# Minibinder replacements against a Chitinophaga HPt domain-containing protein

The target was an HPt domain-containing protein from Chitinophaga.

Target sequence: MSDALYQPRFEFDTRLDSSLYLTYEQNECYALVVFENYVASIQLKLAELEDAVSDKDVSKIDLLAHAHISTYNYVGLSHIAEIMREIRHRVNTYDWDHVKHLTEQARVQTEDASPIISQELERLQLFIKNNQL

Starting binder: MSNVDKIIKVMAKFGGKKGLSDKRIEELVNRAIKYAKESKTLFDLYKKGKEIAEELVAEGMSKEEGYEVFKQIFFAILNMI

All structures and binding effects here were computed, and none was tested by experiment.

## Design 1

F75A made predicted binding weaker than in the starting design. Phe75, on binder helix 4, had packed against target Val33, Glu36 and Asn37. The variant had no reliable pose, possibly because alanine's methyl group could not cover that surface.

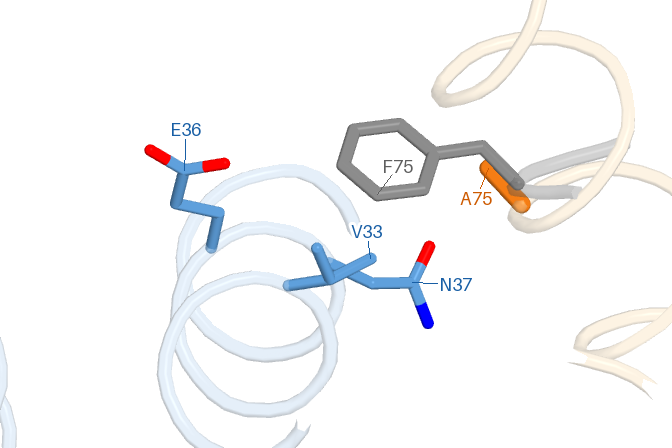
F75A is shown near target Val33, Glu36 and Asn37, with the old side chain gray, the new one orange and target residues blue. Here and below, any dashes link polar atoms that lie close in one sampled model; the description keeps to bonds found in a majority of the models.

## Design 2

With F43L+Y46M+K71R+L78K, predicted binding was much weaker. On binder helix 3, Phe43 had touched target Asn27 and Tyr30, and Tyr46 had touched Tyr30 and Val33. On helix 4, Lys71 had formed a salt bridge with target Glu36, and Leu78 had met Asn37. Two rings were removed and a charge added, but no dependable pose emerged to show which change mattered.

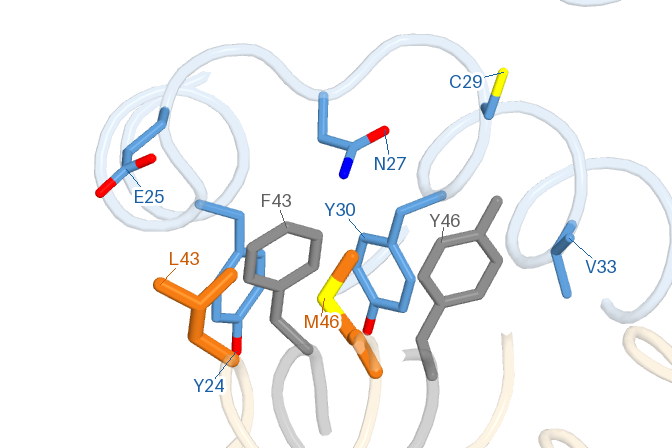
Y46M and F43L are shown with target Tyr24, Glu25, Asn27, Cys29, Tyr30 and Val33.

## Design 3

L42V+F43Y+K71R+F74W also gave much weaker predicted binding. Binder Leu42 had rested against target Tyr30 and Tyr74, and binder Phe74 against target Val33. Shortening one side chain while enlarging three may have spoiled the fit, though the uncertain pose left this unresolved.

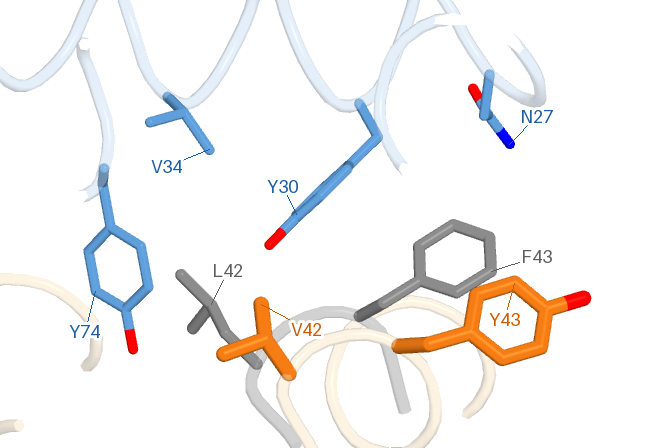
F43Y and L42V, laid onto the earlier pose, appear beside target Asn27, Tyr30, Val34 and Tyr74.

## Design 4

F43V alone weakened predicted binding, and the binder could not be placed with confidence. Valine is short and branches next to the backbone, so it may have failed to reach target Asn27 and Tyr30 as the phenylalanine ring had.

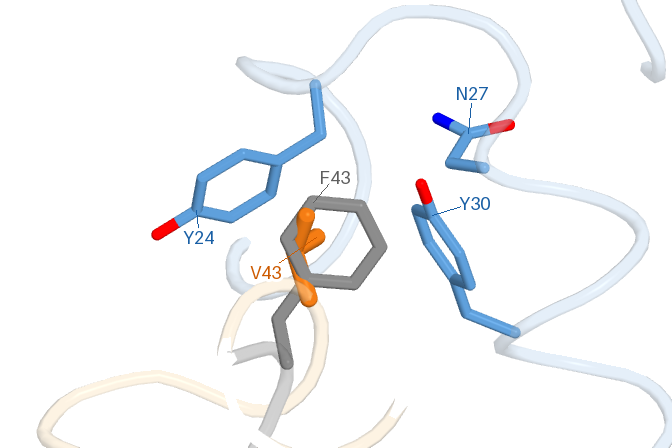
F43V is shown beside target Tyr24, Asn27 and Tyr30.

## Design 5

Predicted binding was much weaker for L42A+F43M+Y46R+F75L, which lacked a reliable pose. All three helix 3 residues that had surrounded target Tyr30 changed, as did the helix 4 ring over Val33. Lost nonpolar surface and a charge at binder position 46 were plausible, inseparable causes.

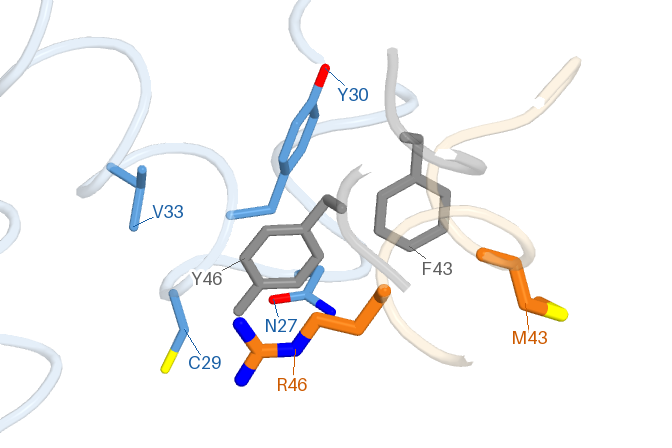
Y46R and F43M, laid onto the earlier pose, appear with target Asn27, Cys29, Tyr30 and Val33.

## Design 6

I81L left predicted binding essentially unchanged. Neither isomer made a lasting target contact from the binder's terminal loop, so the starting sequence remained the best design so far.

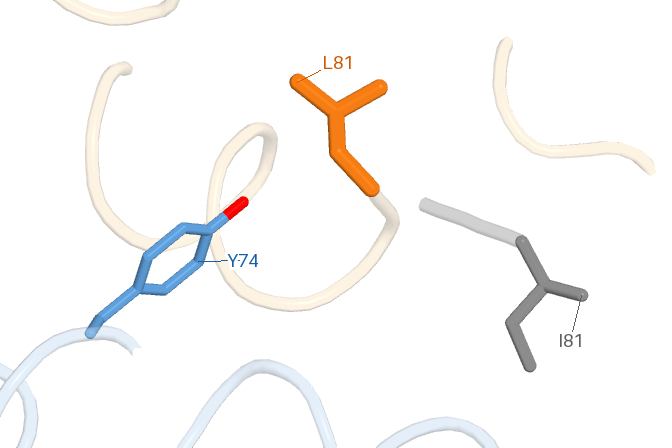
I81L is shown near target Tyr74, with the old binder laid onto the new pose.

## Design 7

I25M strengthened predicted binding and was carried forward. This position on binder helix 2 had no consistent target contact before or after, so the interface did not explain the gain. Methionine may have suited the binder's own fold better.

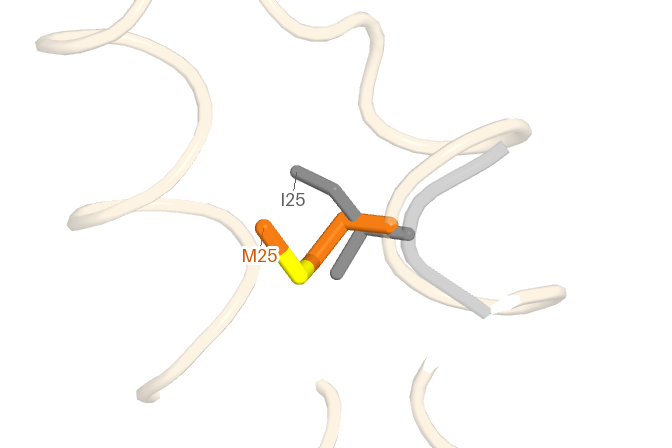
I25M is shown with no target residue close enough to draw.

## Design 8

Adding N30K+L78M made predicted binding stronger again, and both replacements were kept. Binder position 30, on helix 2, stayed out of steady contact. Leu78 had packed against target Asn37, whereas the longer, more flexible Met78 also reached Val34. That extra nonpolar contact could account for the gain, although neither replacement was tried alone.

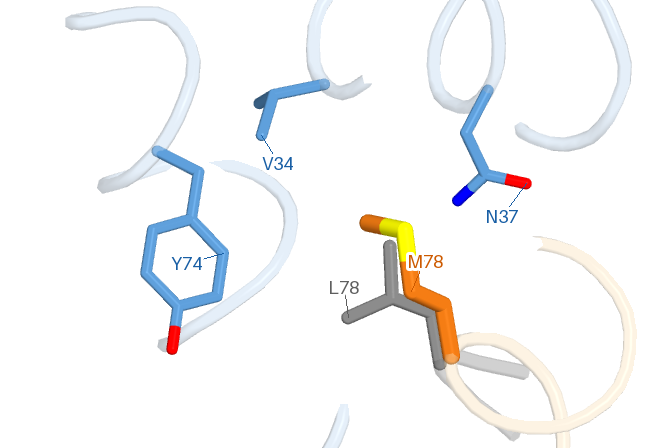
L78M is shown with target Val34, Asn37 and Tyr74.

## Design 9

K50L yielded stronger predicted binding and became part of the best design so far. Neither the charged lysine nor the nonpolar leucine engaged the target steadily from binder helix 3. Elsewhere, binder Ile81 lost a contact with target Leu63, so the contacts offered no explanation for the improvement.

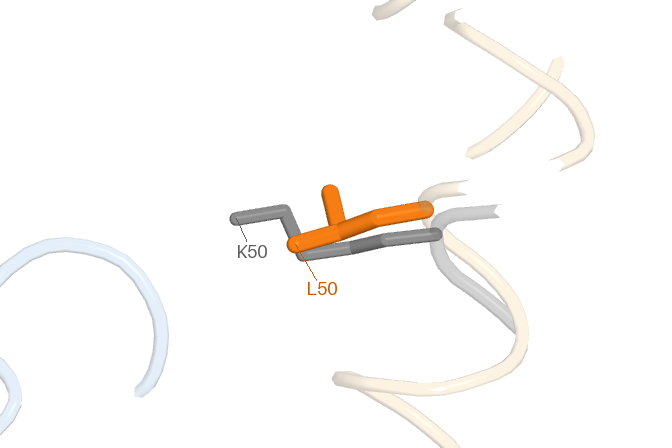
K50L is shown without target residues, none being near enough.

## Design 10

Y46L+F74W+F75M+M78Y produced much weaker predicted binding than Design 9. The original binder residues had covered target Tyr30, Val33, Glu36 and Asn37. Bulkier rings at positions 74 and 78 might have crowded the interface, or losing Tyr46 might have loosened it, but the pose was too uncertain to tell.

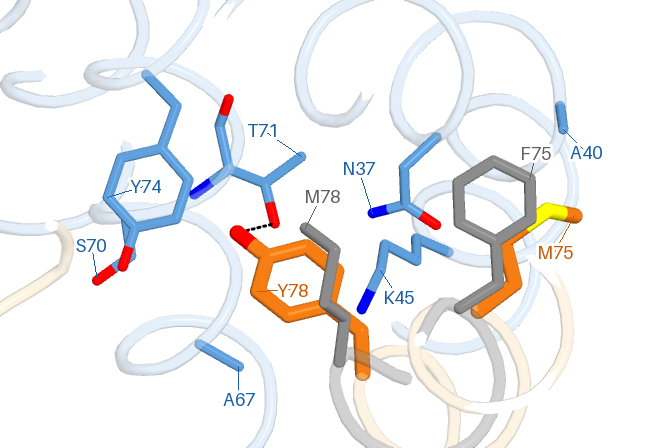
M78Y and F75M are shown with target Asn37, Ala40, Lys45, Ala67, Ser70, Thr71 and Tyr74.

## Design 11

With Y46V alone, predicted binding was much weaker. Binder Val46 still met target Tyr30 and added Val33, but the pose shifted. Binder Leu42 traded target Tyr30 for Val34 and gained a backbone hydrogen bond to target Tyr74. Binder Phe43 exchanged target Asn27 for Tyr21, and binder Lys71 lost Val33. The large Tyr46 ring therefore seemed to help set the binder's orientation, a role the new contacts did not replace.

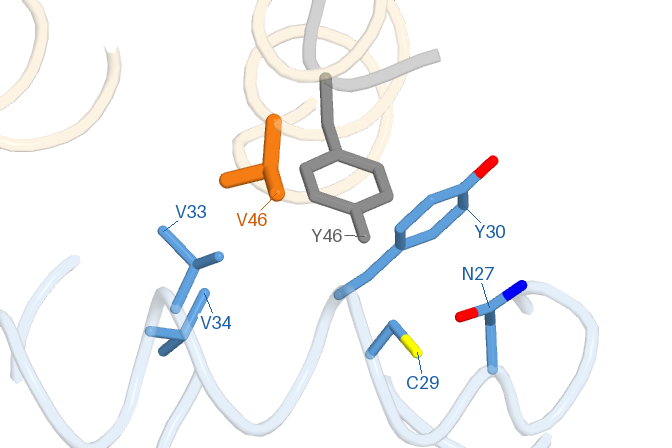
Y46V is shown among target Asn27, Cys29, Tyr30, Val33 and Val34.

## Design 12

I7V+F43L+E51S+F75M made predicted binding stronger than in Design 9, and all four replacements were retained. Binder positions 7 (helix 1) and 51 (helix 3) had no steady target contact in either form. Leu43 kept target Glu25, Asn27 and Tyr30 but lost Tyr24, while Met75 kept Val33 and Asn37 but lost Glu36.

Neither position thus required a ring, and medium-sized nonpolar side chains apparently sufficed. No single replacement could be credited. F43L and F75M had each appeared in a much weaker combination, a reminder that a group's outcome need not apply to each member.

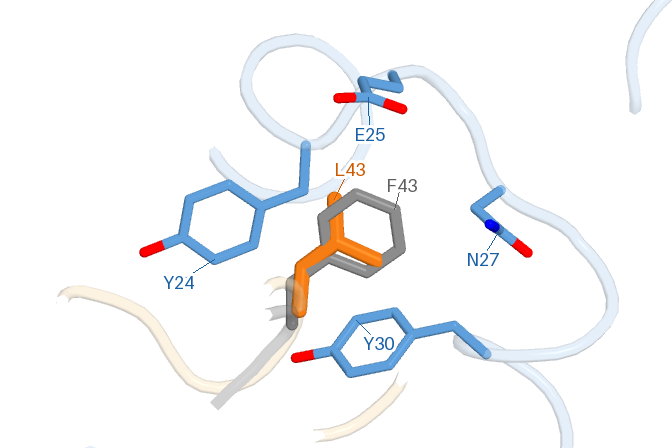
F43L is shown with target Tyr24, Glu25, Asn27 and Tyr30.

## Design 13

M75Q made predicted binding much weaker than in Design 12, with no trustworthy pose. Glutamine is about as long as methionine but ends in a polar amide. Binder Met75 had lain against target Val33 and Asn37, so the result suggested that nonpolar character mattered as well as reach.

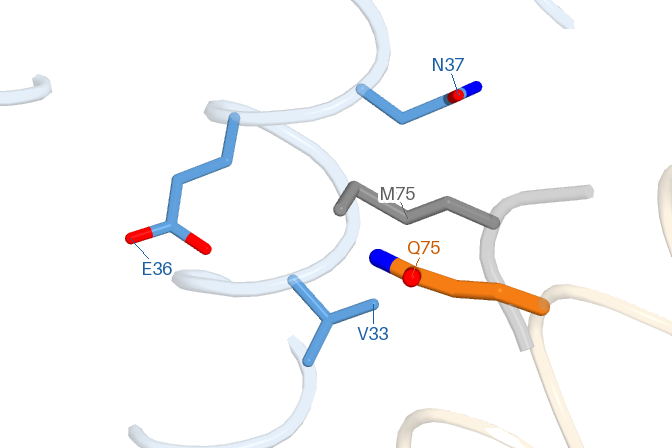
M75Q is shown near target Val33, Glu36 and Asn37.

## Design 14

Predicted binding stayed about the same with M11L, which was not kept. This conservative replacement lay on binder helix 1, where neither side chain made regular contact with the target.

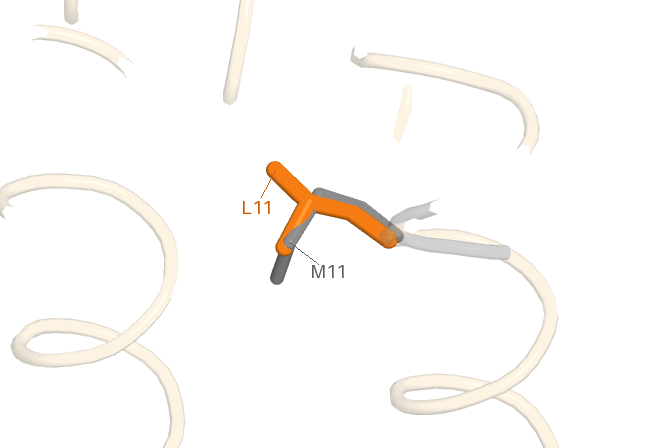
M11L is shown with no target residue within drawing range.

## Design 15

F74V resulted in much weaker predicted binding. Binder Phe74 had packed against target Tyr30 and Val33, whereas valine held no steady contact, and neighboring Met75 also lost Val33. The ring probably both bridged the gap to the target and helped seat helix 4.

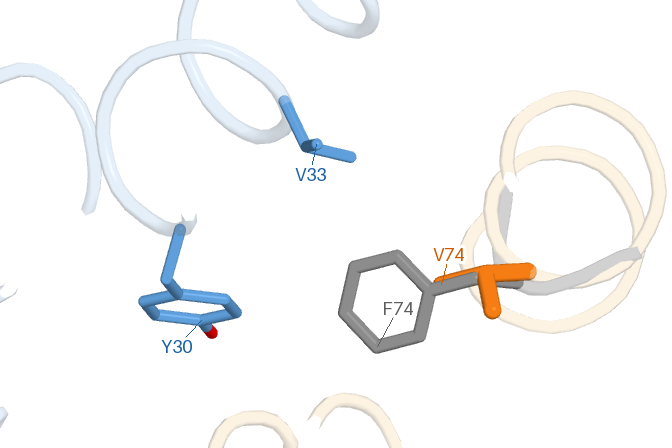
F74V is shown facing target Tyr30 and Val33.

## Design 16

For M75K, predicted binding was much weaker and the pose unreliable. Although target Glu36 lay nearby as a possible partner, lysine put a charge where binder Met75 had covered target Val33 and Asn37. Together with alanine and glutamine, this pointed to a need for a sizable nonpolar side chain.

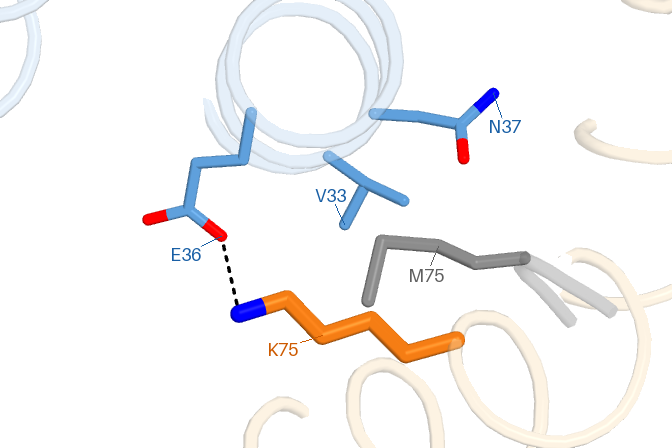
M75K is shown beside target Val33, Glu36 and Asn37.

## The final design and the target's preferences

Design 12 was the best overall, with a confidently modeled interface and much stronger predicted binding than the start. It carried I7V+I25M+N30K+F43L+K50L+E51S+F75M+L78M.

Final binder: MSNVDKVIKVMAKFGGKKGLSDKRMEELVKRAIKYAKESKTLLDLYKKGLSIAEELVAEGMSKEEGYEVFKQIFMAIMNMI

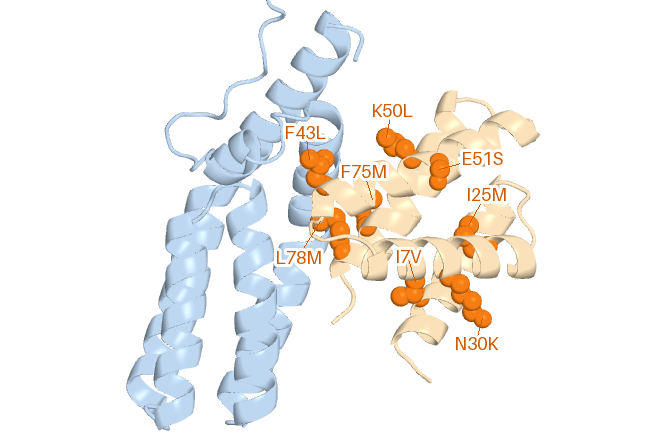
The final complex shows the target in pale blue, the binder in pale orange and side chains differing from the start as orange spheres.

The predictions favored nonpolar packing from binder helices 3 and 4 around target Tyr30, Val33, Val34 and Asn37. Binder Tyr46 and Phe74 were best left as large aromatics against target Tyr30, with Phe74 also covering Val33. Position 43 accepted phenylalanine or leucine, and position 75 phenylalanine or methionine. Met78 extended to target Val34, while Leu42 met target Tyr30 and Tyr74, though both positions were changed only in combinations.

Polar contacts bordered this core. Binder Lys47 and Lys71 formed salt bridges with target Glu25 and Glu36, respectively, and binder Asn79 hydrogen-bonded to target Asn37 and Lys45. Their individual contributions were not isolated. Replacements away from the interface, I25M and K50L, also improved predicted binding.

The predictions argued against valine at binder positions 43, 46 and 74, and against small, polar or positively charged side chains at 75. They favored nonpolar residues long enough to reach the target, with the rings at 46 and 74 preserved.